# Reshaping a minibinder against an importin N-terminal domain

The target is Importin N-terminal domain-containing protein, from Clupeocephala.

Target sequence: MEWQPDEQGLQQVLQLLKDSQSPDTATQRAVQEKLEQLNQFPDFNNYLIFVLTSLKSEDEPTRSLSGLILKNNVKAHYQNFPPLVADFIKRECLNNIGDPSPLIRATIGESPRISPSAC

Starting binder: LLLEEFREYFRRIKEAMGPGISDEEAMRAMRAVLLRDIFEEIDEHERRSSSSSRRSRRRRRRSRRQ

Predicted structure:
């Protein structure tokens, strides 16, 4: 079943991303604490890539901050991501980069890969 | 801090794209670069995991009867 954001979860993530843009040092420290808390939720990284790739109504800085947080989370914790989360992120990358890596193709090869060309 | 990381990342994007790039174009490109960087991090993790698995020669088929 395809993952979809919950409205309350999405609003929490969006609030975090807006706070991330504040130059206030106390707010930046609160953001770091909130990030550590949100990383305990299995779906948090799904929200991050959803904002990055799909939520076109948001402004570019908010969407890019979502991507930066996701990059840091992947670097630090990818081996601990639940399989469904890891799979969703890989699929979103493939759908939005436009030039899929062989590694992404091999991971998706479980089911026939959607070929862009007719053959 | 996150905002400082963001501004440094954005500055590097603008440098790579050249002096004539607008902030709007650079910010849009930043999303695409981040997406590629995320993929590269995933690829690096999976490559390291594959190497480690290949090195675990003793495990044979006998996991600890879990």
């Amino acid at each position: 079943m395809e993952w979809q954001p919950d409205e309350q979860g999405l609003q929490q993530v969006l609030q975090l991303l807006k706070d991330s843009q504040s130059p206030d040092t106390a707010t930046q420290r609160a953001v770091q604490e909130k990030l550590e808390q949100l990383n305990q939720f299995p779906d948090f990284n799904n929200y991050l890539i959803f904002v990055l790739t799909s939520l076109k109504s948001e402004d570019e800085p908010t969407r890019s901050l979502s991507g930066l947080i996701l990059k840091n989370n992947v670097k630090a914790h990818y081996q601990n991501f639940p399989p469904l989360v890891a799979d969703f992120i890989k699929r979103e990358c493939l759908n939005n980069i436009g030039d899929p890596s062989p590694l992404i193709r091999a991971t998706i090869g479980e089911s026939p890969r959607i070929s862009p060309s007719a053959c | 801090l996150l905002l400082e990381e963001f501004r440094e990342y954005f500055r590097r994007i603008k440098e790579a794209m050249g002096p004539g790039i607008s902030d709007e174009e650079a910010m849009r490109a930043m999303r695409a670069v981040l997406l590629r960087d995320i993929f590269e991090e995933i690829d690096e993790h999976e490559r390291r995991s594959s190497s480690s698995s290949r090195r675990s020669r003793r495990r044979r088929r006998r996991s600890r009867r879990q």

Every structure and outcome here is a computed prediction, not a laboratory measurement.

## Along the binder's second helix

Problem: What happens when the binder takes Arg31→Glu/Leu34→Ser/Leu35→Phe/Ile38→Trp?

Solution: It is far inferior by the score, so the starting design remains the incumbent, the best so far. No reliable pose emerges. Plausibly, Glu31 repels target Glu60, formerly its salt-bridge partner, Ser34 gives up packing against target Leu68, and the two aromatics crowd the interface.

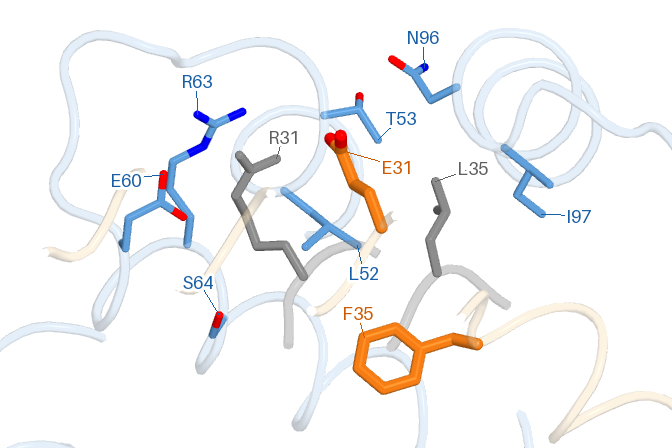
Leu35→Phe/Arg31→Glu overlaid on the earlier pose, with old side chains gray, new ones orange, and target residues, including Glu60 and Ile97, blue. Each close-up shows one of several predicted models, with close polar atoms joined by dashes; the text counts only contacts that most of the models share.

Problem: How does Met27→Arg/Glu46→Gln fare?

Solution: Predicted binding hardly moves, and the incumbent stays. Arg27 lies against target Glu60 and Pro61, as methionine does. Gln46 trades a salt bridge to target Lys90 and a hydrogen bond to Tyr78 for hydrogen bonds to target Asp87 and Lys90. Binder Asp43 takes over the salt bridge, perhaps compensating.

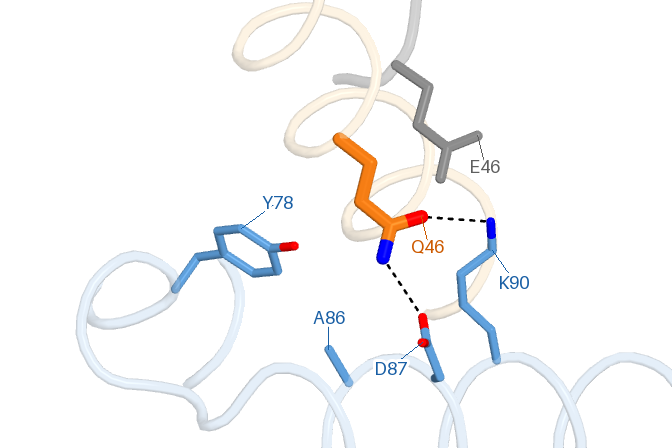
Glu46→Gln near target Tyr78, Asp87 and Lys90.

Problem: What should we expect from Glu5→Gln/Phe39→Met/Glu41→Trp?

Solution: The score is about level, so nothing is kept. Gln5 preserves the hydrogen bond to target Asn72, which needs no charge. Met39 leaves target Ile97 for Lys90 and Leu94, while Trp41 adds target Tyr78 to its neighbors. Binder Leu34 and Ile38 lose some packing, possibly offsetting these additions.

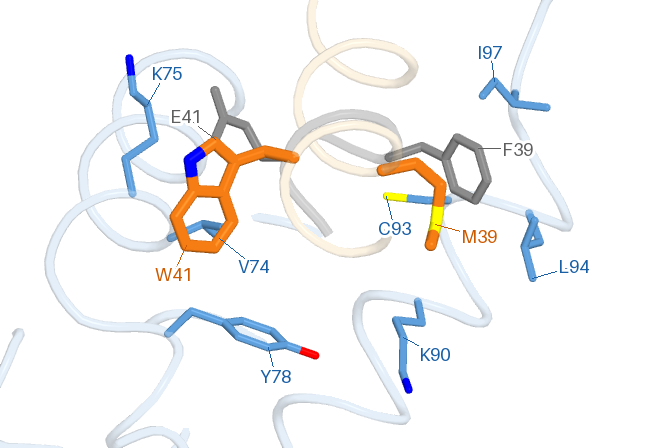
Phe39→Met/Glu41→Trp beside target Tyr78, Cys93 and Leu94.

Problem: Where does Met30→Thr/Phe39→Ser/Ile42→Glu/His45→Glu lead?

Solution: This step is predicted to diminish binding sharply and is discarded. The variant cannot be placed with confidence. In the incumbent, Phe39 covers target Cys93 and Ile97, while Ile42 and His45 meet target Tyr78. Small polar or charged replacements probably serve these largely nonpolar surfaces poorly.

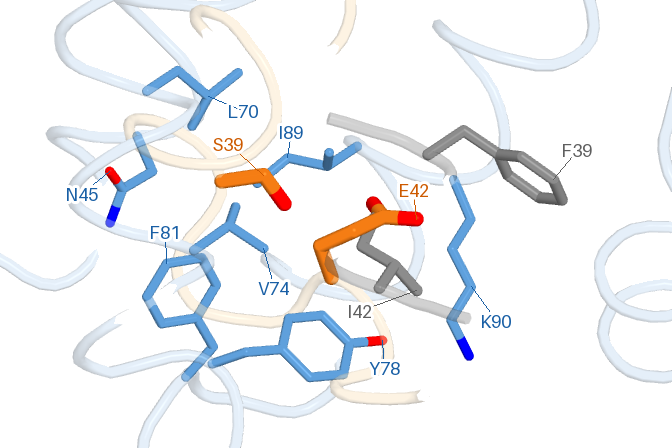
Phe39→Ser/Ile42→Glu overlaid on the earlier pose, near target Tyr78, Ile89 and Lys90.

## Where both helices meet the target

Problem: How does the design respond to Phe6→Leu/His45→Asn?

Solution: It roughly ties with the incumbent, which stays. Leu6 keeps target Ser64 and Leu65 but loses Pro61 and Leu68. Asn45 still touches target Tyr78, without histidine's hydrogen bonds to the target backbone at Val74 and Lys75. Those contacts appear dispensable in this setting.

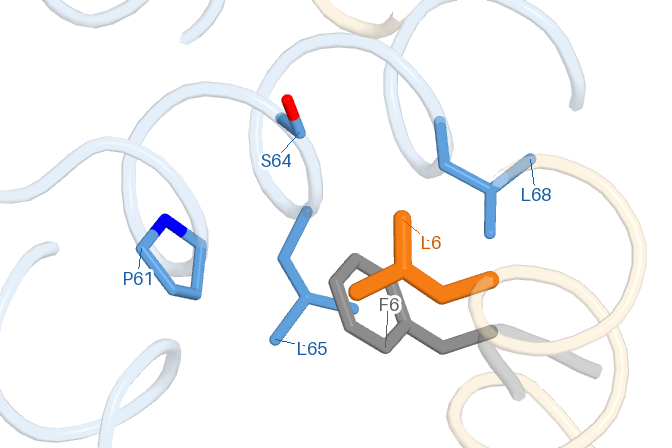
Phe6→Leu among target Pro61, Ser64, Leu65 and Leu68.

Problem: What follows from Arg31→Val/Glu41→Asn?

Solution: Predicted binding is essentially unchanged, and neither substitution is adopted. Val31 loses the salt bridge to target Glu60 but still packs there, and it removes a positive charge beside target Arg63. The two effects may cancel. The shorter Asn41 retains target Lys75 while releasing Val74.

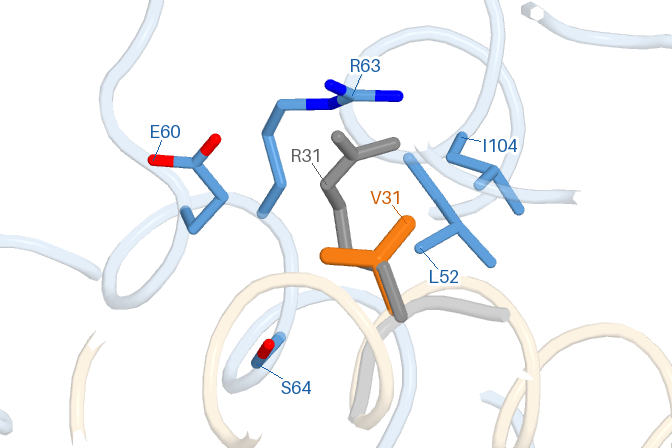
Arg31→Val near target Leu52, Glu60 and Arg63.

Problem: What does Leu35→Ile/Phe39→Met do?

Solution: The score barely shifts, leaving the incumbent in place. Ile35 keeps leucine's partners and adds target Leu52. Met39 stays on target Cys93 and exchanges Ile97 for Leu94. This patch seems to accept several hydrophobic shapes.

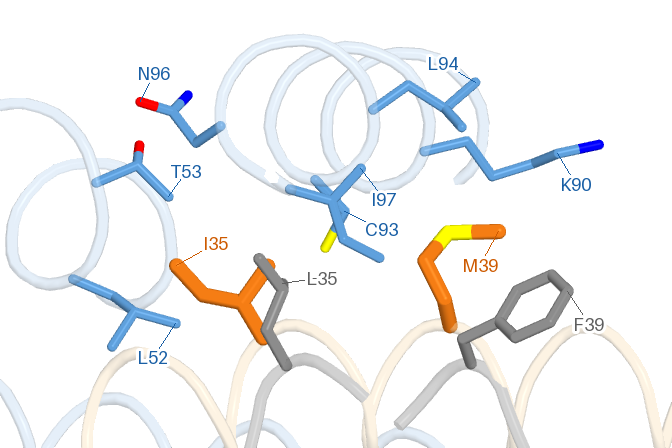
Leu35→Ile/Phe39→Met beside target Leu52, Cys93, Leu94 and Ile97.

Problem: How would you rank Phe6→Ser/Leu34→Thr?

Solution: Far inferior by the score, it is dropped. No dependable pose is found. The incumbent's Phe6 and Leu34 converge from separate helices on target Ser64 and Leu68, so making both smaller and polar probably dismantles a shared hydrophobic cluster.

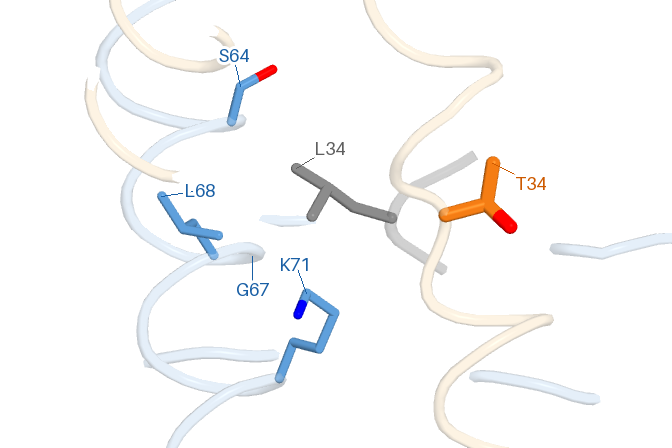
Leu34→Thr overlaid on the earlier pose, near target Ser64, Gly67 and Leu68.

Problem: What comes of Glu5→Gln/Arg28→Ile/Leu35→Ile/Ser49→Ala?

Solution: The step is predicted to boost binding and gives a new incumbent. Ile28 rests against target Glu60, which arginine only grazes, and Ile35 again adds target Leu52. Gln5 keeps its hydrogen bond to target Asn72, while Ala49 has no lasting contact. Elsewhere, binder Glu41 pairs with target Arg113, and binder Tyr9 and Ile13 reach target Ile114. Added packing may help, but no substitution is isolated.

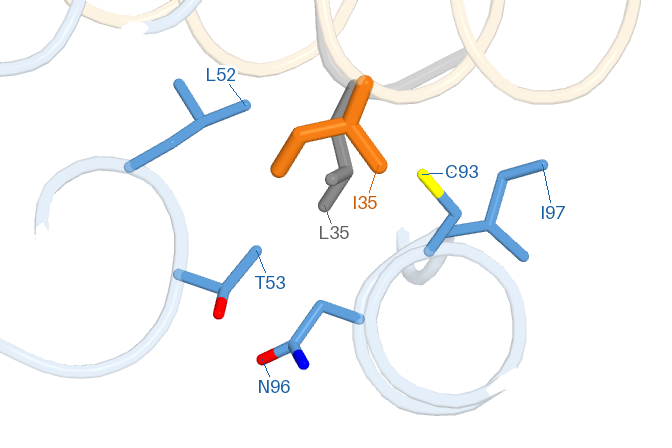
Leu35→Ile among target Leu52, Thr53, Cys93 and Ile97.

Problem: On this background, what is the effect of Asp37→Gln/Glu41→Trp/Arg64→Ala?

Solution: Superior by the score, this variant becomes the incumbent. Gln37 hydrogen-bonds to target Lys71, whereas aspartate bonds to the backbone of target Ile114. Trp41 surrenders the salt bridge to target Arg113 but spreads across Val74, Lys75 and Tyr78, a surface that may suit a broad ring. Binder Ala64 makes no steady contact. Trp41 also appears in an earlier tie, so any benefit may depend on its company.

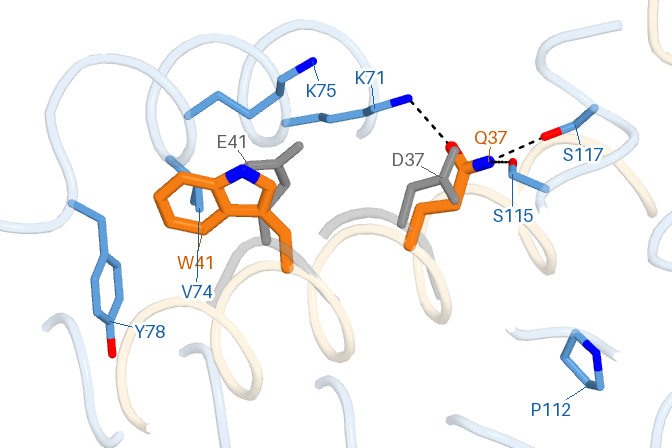
Glu41→Trp/Asp37→Gln beside target Lys71, Val74, Lys75 and Tyr78.

## The patch at target Leu70 and Cys93, and its surroundings

Problem: How does Gln5→Glu/Met17→Leu/Ile38→Thr compare?

Solution: It scores about the same and is not retained. Thr38 keeps target Cys93 but exchanges Leu70 and Lys71 for Val74. Leu17 touches target Thr107 as well as Leu103, perhaps compensating, and Glu5 reproduces glutamine's contacts.

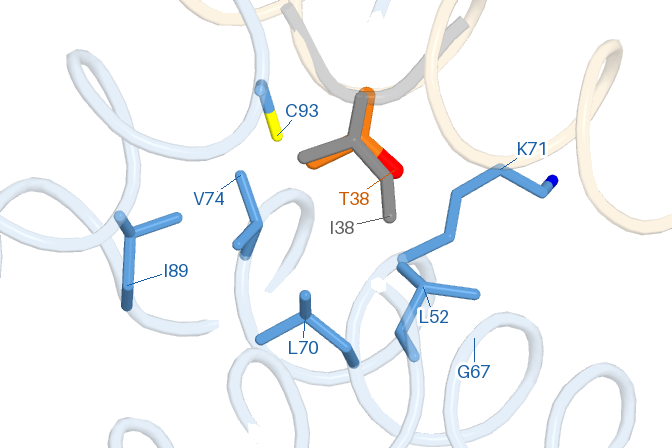
Ile38→Thr near target Leu70, Val74 and Cys93.

Problem: And what of Phe6→Leu/Ile13→Thr/Ile21→Val/Ile38→Thr?

Solution: This combination is predicted to diminish binding, so the incumbent holds. Leu6 again loses target Pro61 and Leu68, and Thr38 retains only target Cys93. Binder positions 13 and 21 lose faint contacts with target Thr107 and Leu103. Leu6 and Thr38 each appear in earlier ties, suggesting that tolerable losses can accumulate.

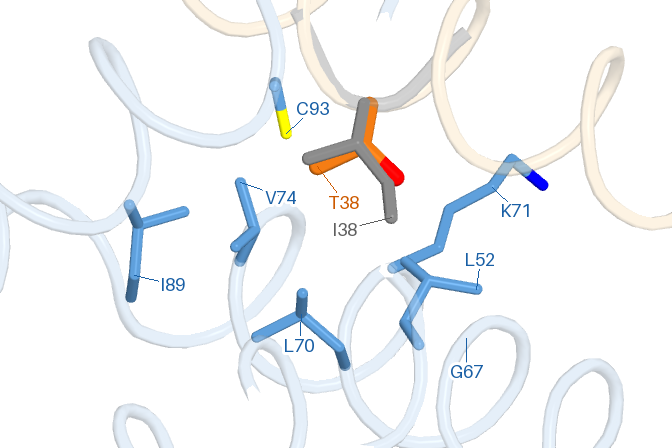
Ile38→Thr beside target Leu70, Lys71 and Cys93.

Problem: Where does Met27→Ile/Arg31→Asp/Ile38→Ser land?

Solution: It is inferior by the score and is set aside. Asp31 forms a salt bridge with target Arg63 in place of Glu60, so reversing the charge still finds a partner. Ile27 loses target Pro61, and Ser38 merely brushes target Leu70, Lys71 and Cys93. Lost nonpolar packing is a plausible cause.

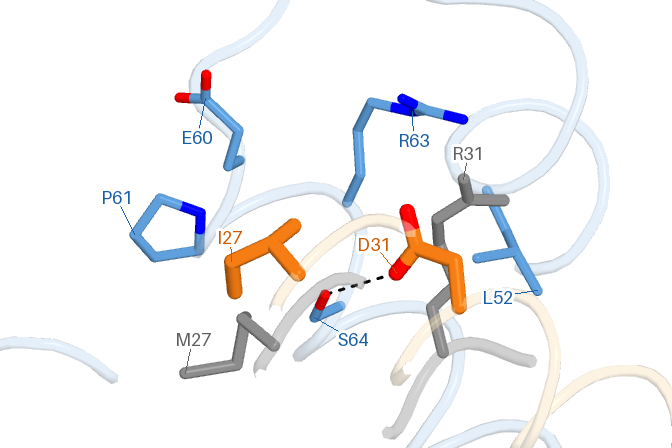
Arg31→Asp/Met27→Ile near target Glu60, Pro61 and Arg63.

Problem: What do you predict for Met17→Tyr/Ile28→Pro?

Solution: Modelled binding stays about level, and the incumbent continues. Tyr17 shifts from target Leu103 to Ile104, while Pro28 maintains contact with target Glu60. Proline often disrupts helices, but may be tolerated this early in the second one.

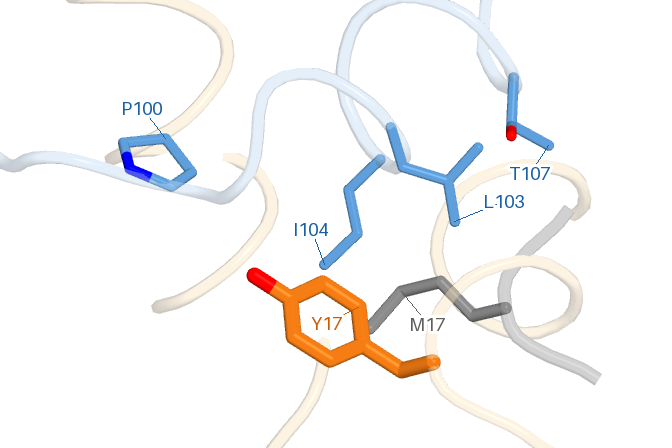
Met17→Tyr beside target Leu103, Ile104 and Thr107.

Problem: What results from Arg7→His/Arg12→Asp/Met30→Asp/Ile38→Val?

Solution: Binding is predicted to diminish greatly, and nothing carries forward. The contacts explain little: binder positions 7 and 12 have no stable partner before or after, and Val38 keeps isoleucine's neighbors. Asp30 nearly loses target Ser64, so one suspect is a charge where methionine provides packing.

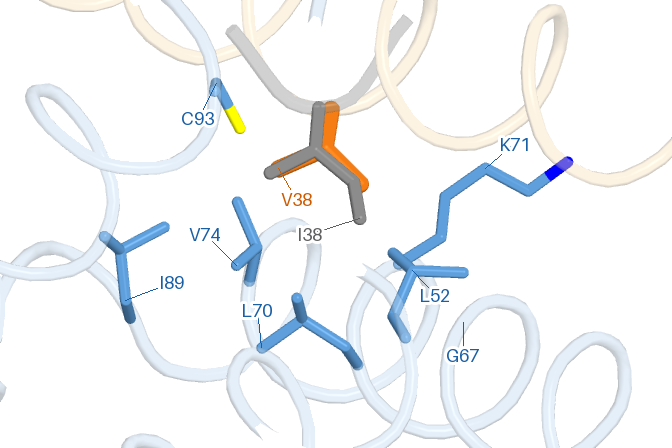
Ile38→Val among target Leu70, Lys71 and Cys93.

## Around target Lys71 and Tyr78

Problem: How does Phe6→Val/Leu34→Phe/Gln37→Asp/Ile42→Tyr turn out?

Solution: By the score it is far inferior, and the incumbent stands. Yet Phe34 adds target Lys71, and Tyr42 adds target Ala86 and Ile89. Meanwhile Val6 loses target Pro61 and Ser64, and Asp37 hydrogen-bonds to target Ser115 instead of Lys71. Binder Leu2, Met30 and Glu46 also lose contacts, hinting that the new shapes disturb the wider fit.

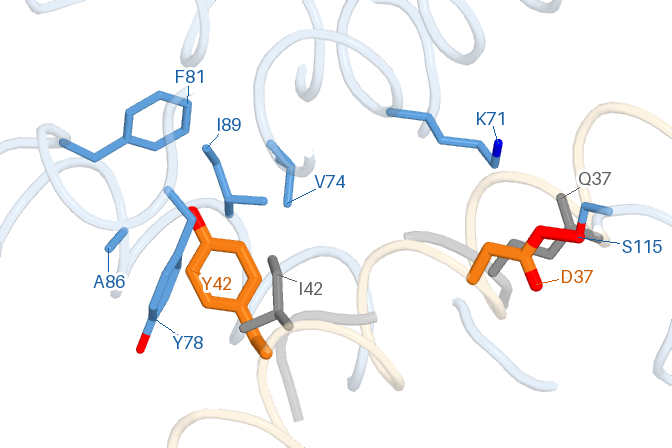
Ile42→Tyr/Gln37→Asp near target Lys71, Tyr78, Ile89 and Ser115.

Problem: What does Ala32→His/Trp41→Tyr bring?

Solution: The pair is predicted to boost binding, and both join the incumbent. His32 settles against target Ile104, which alanine scarcely reaches. Tyr41 keeps target Lys75 and exchanges Val74 and Tyr78 for Lys71; aromatic rings can lie well along lysine's hydrocarbon stem. Binder Arg36 also gains a hydrogen bond to the backbone of target Ile97. Either substitution could be responsible.

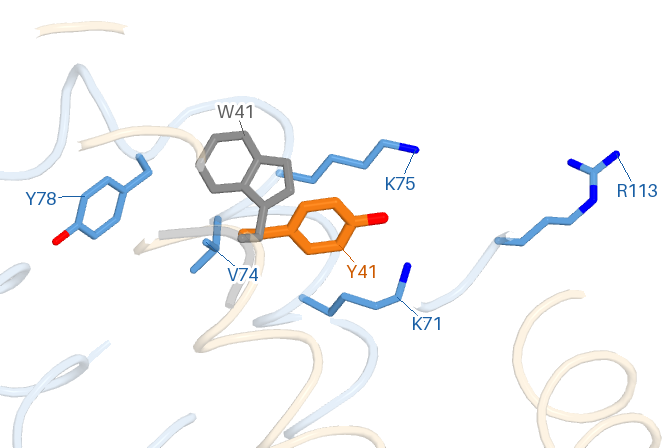
Trp41→Tyr beside target Lys71, Val74, Lys75 and Tyr78.

## The whole interface

The best design, far superior to the start by the score and confidently modelled, carries Glu5→Gln/Arg28→Ile/Ala32→His/Leu35→Ile/Asp37→Gln/Glu41→Tyr/Ser49→Ala/Arg64→Ala.

Its sequence: LLLEQFREYFRRIKEAMGPGISDEEAMIAMRHVLIRQIFEYIDEHERRASSSSRRSRRRRRRSARQ

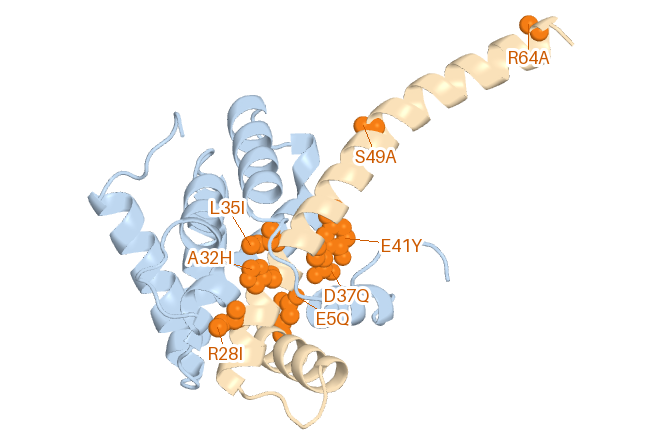
The final complex, with the target pale blue, the binder pale orange, and side chains that differ from the start as orange spheres.

The predictions favor a hydrophobic core of well-matched size: binder Phe6 and Leu34 around target Ser64 and Leu68, Ile35, Ile38 and Phe39 around target Cys93, and Ile42 against target Tyr78. Methionine also appears acceptable at 39, and binder position 31 can manage without its salt bridge.

Around that core, the favored binder has isoleucine at 28 against target Glu60, histidine at 32 against target Ile104, and neutral glutamine at 37 with an aromatic at 41 along target Lys71 and Lys75. These arrive in groups, so their separate value is uncertain.

The predictions disfavor making several core side chains small or polar together. Acids at binder positions 30, 31 and 42, and bulky rings at 34, 35, 38 and 42, occur only in inferior combinations. Leu34 deserves particular care: although it is never changed alone, every step that replaces it is predicted to diminish binding greatly.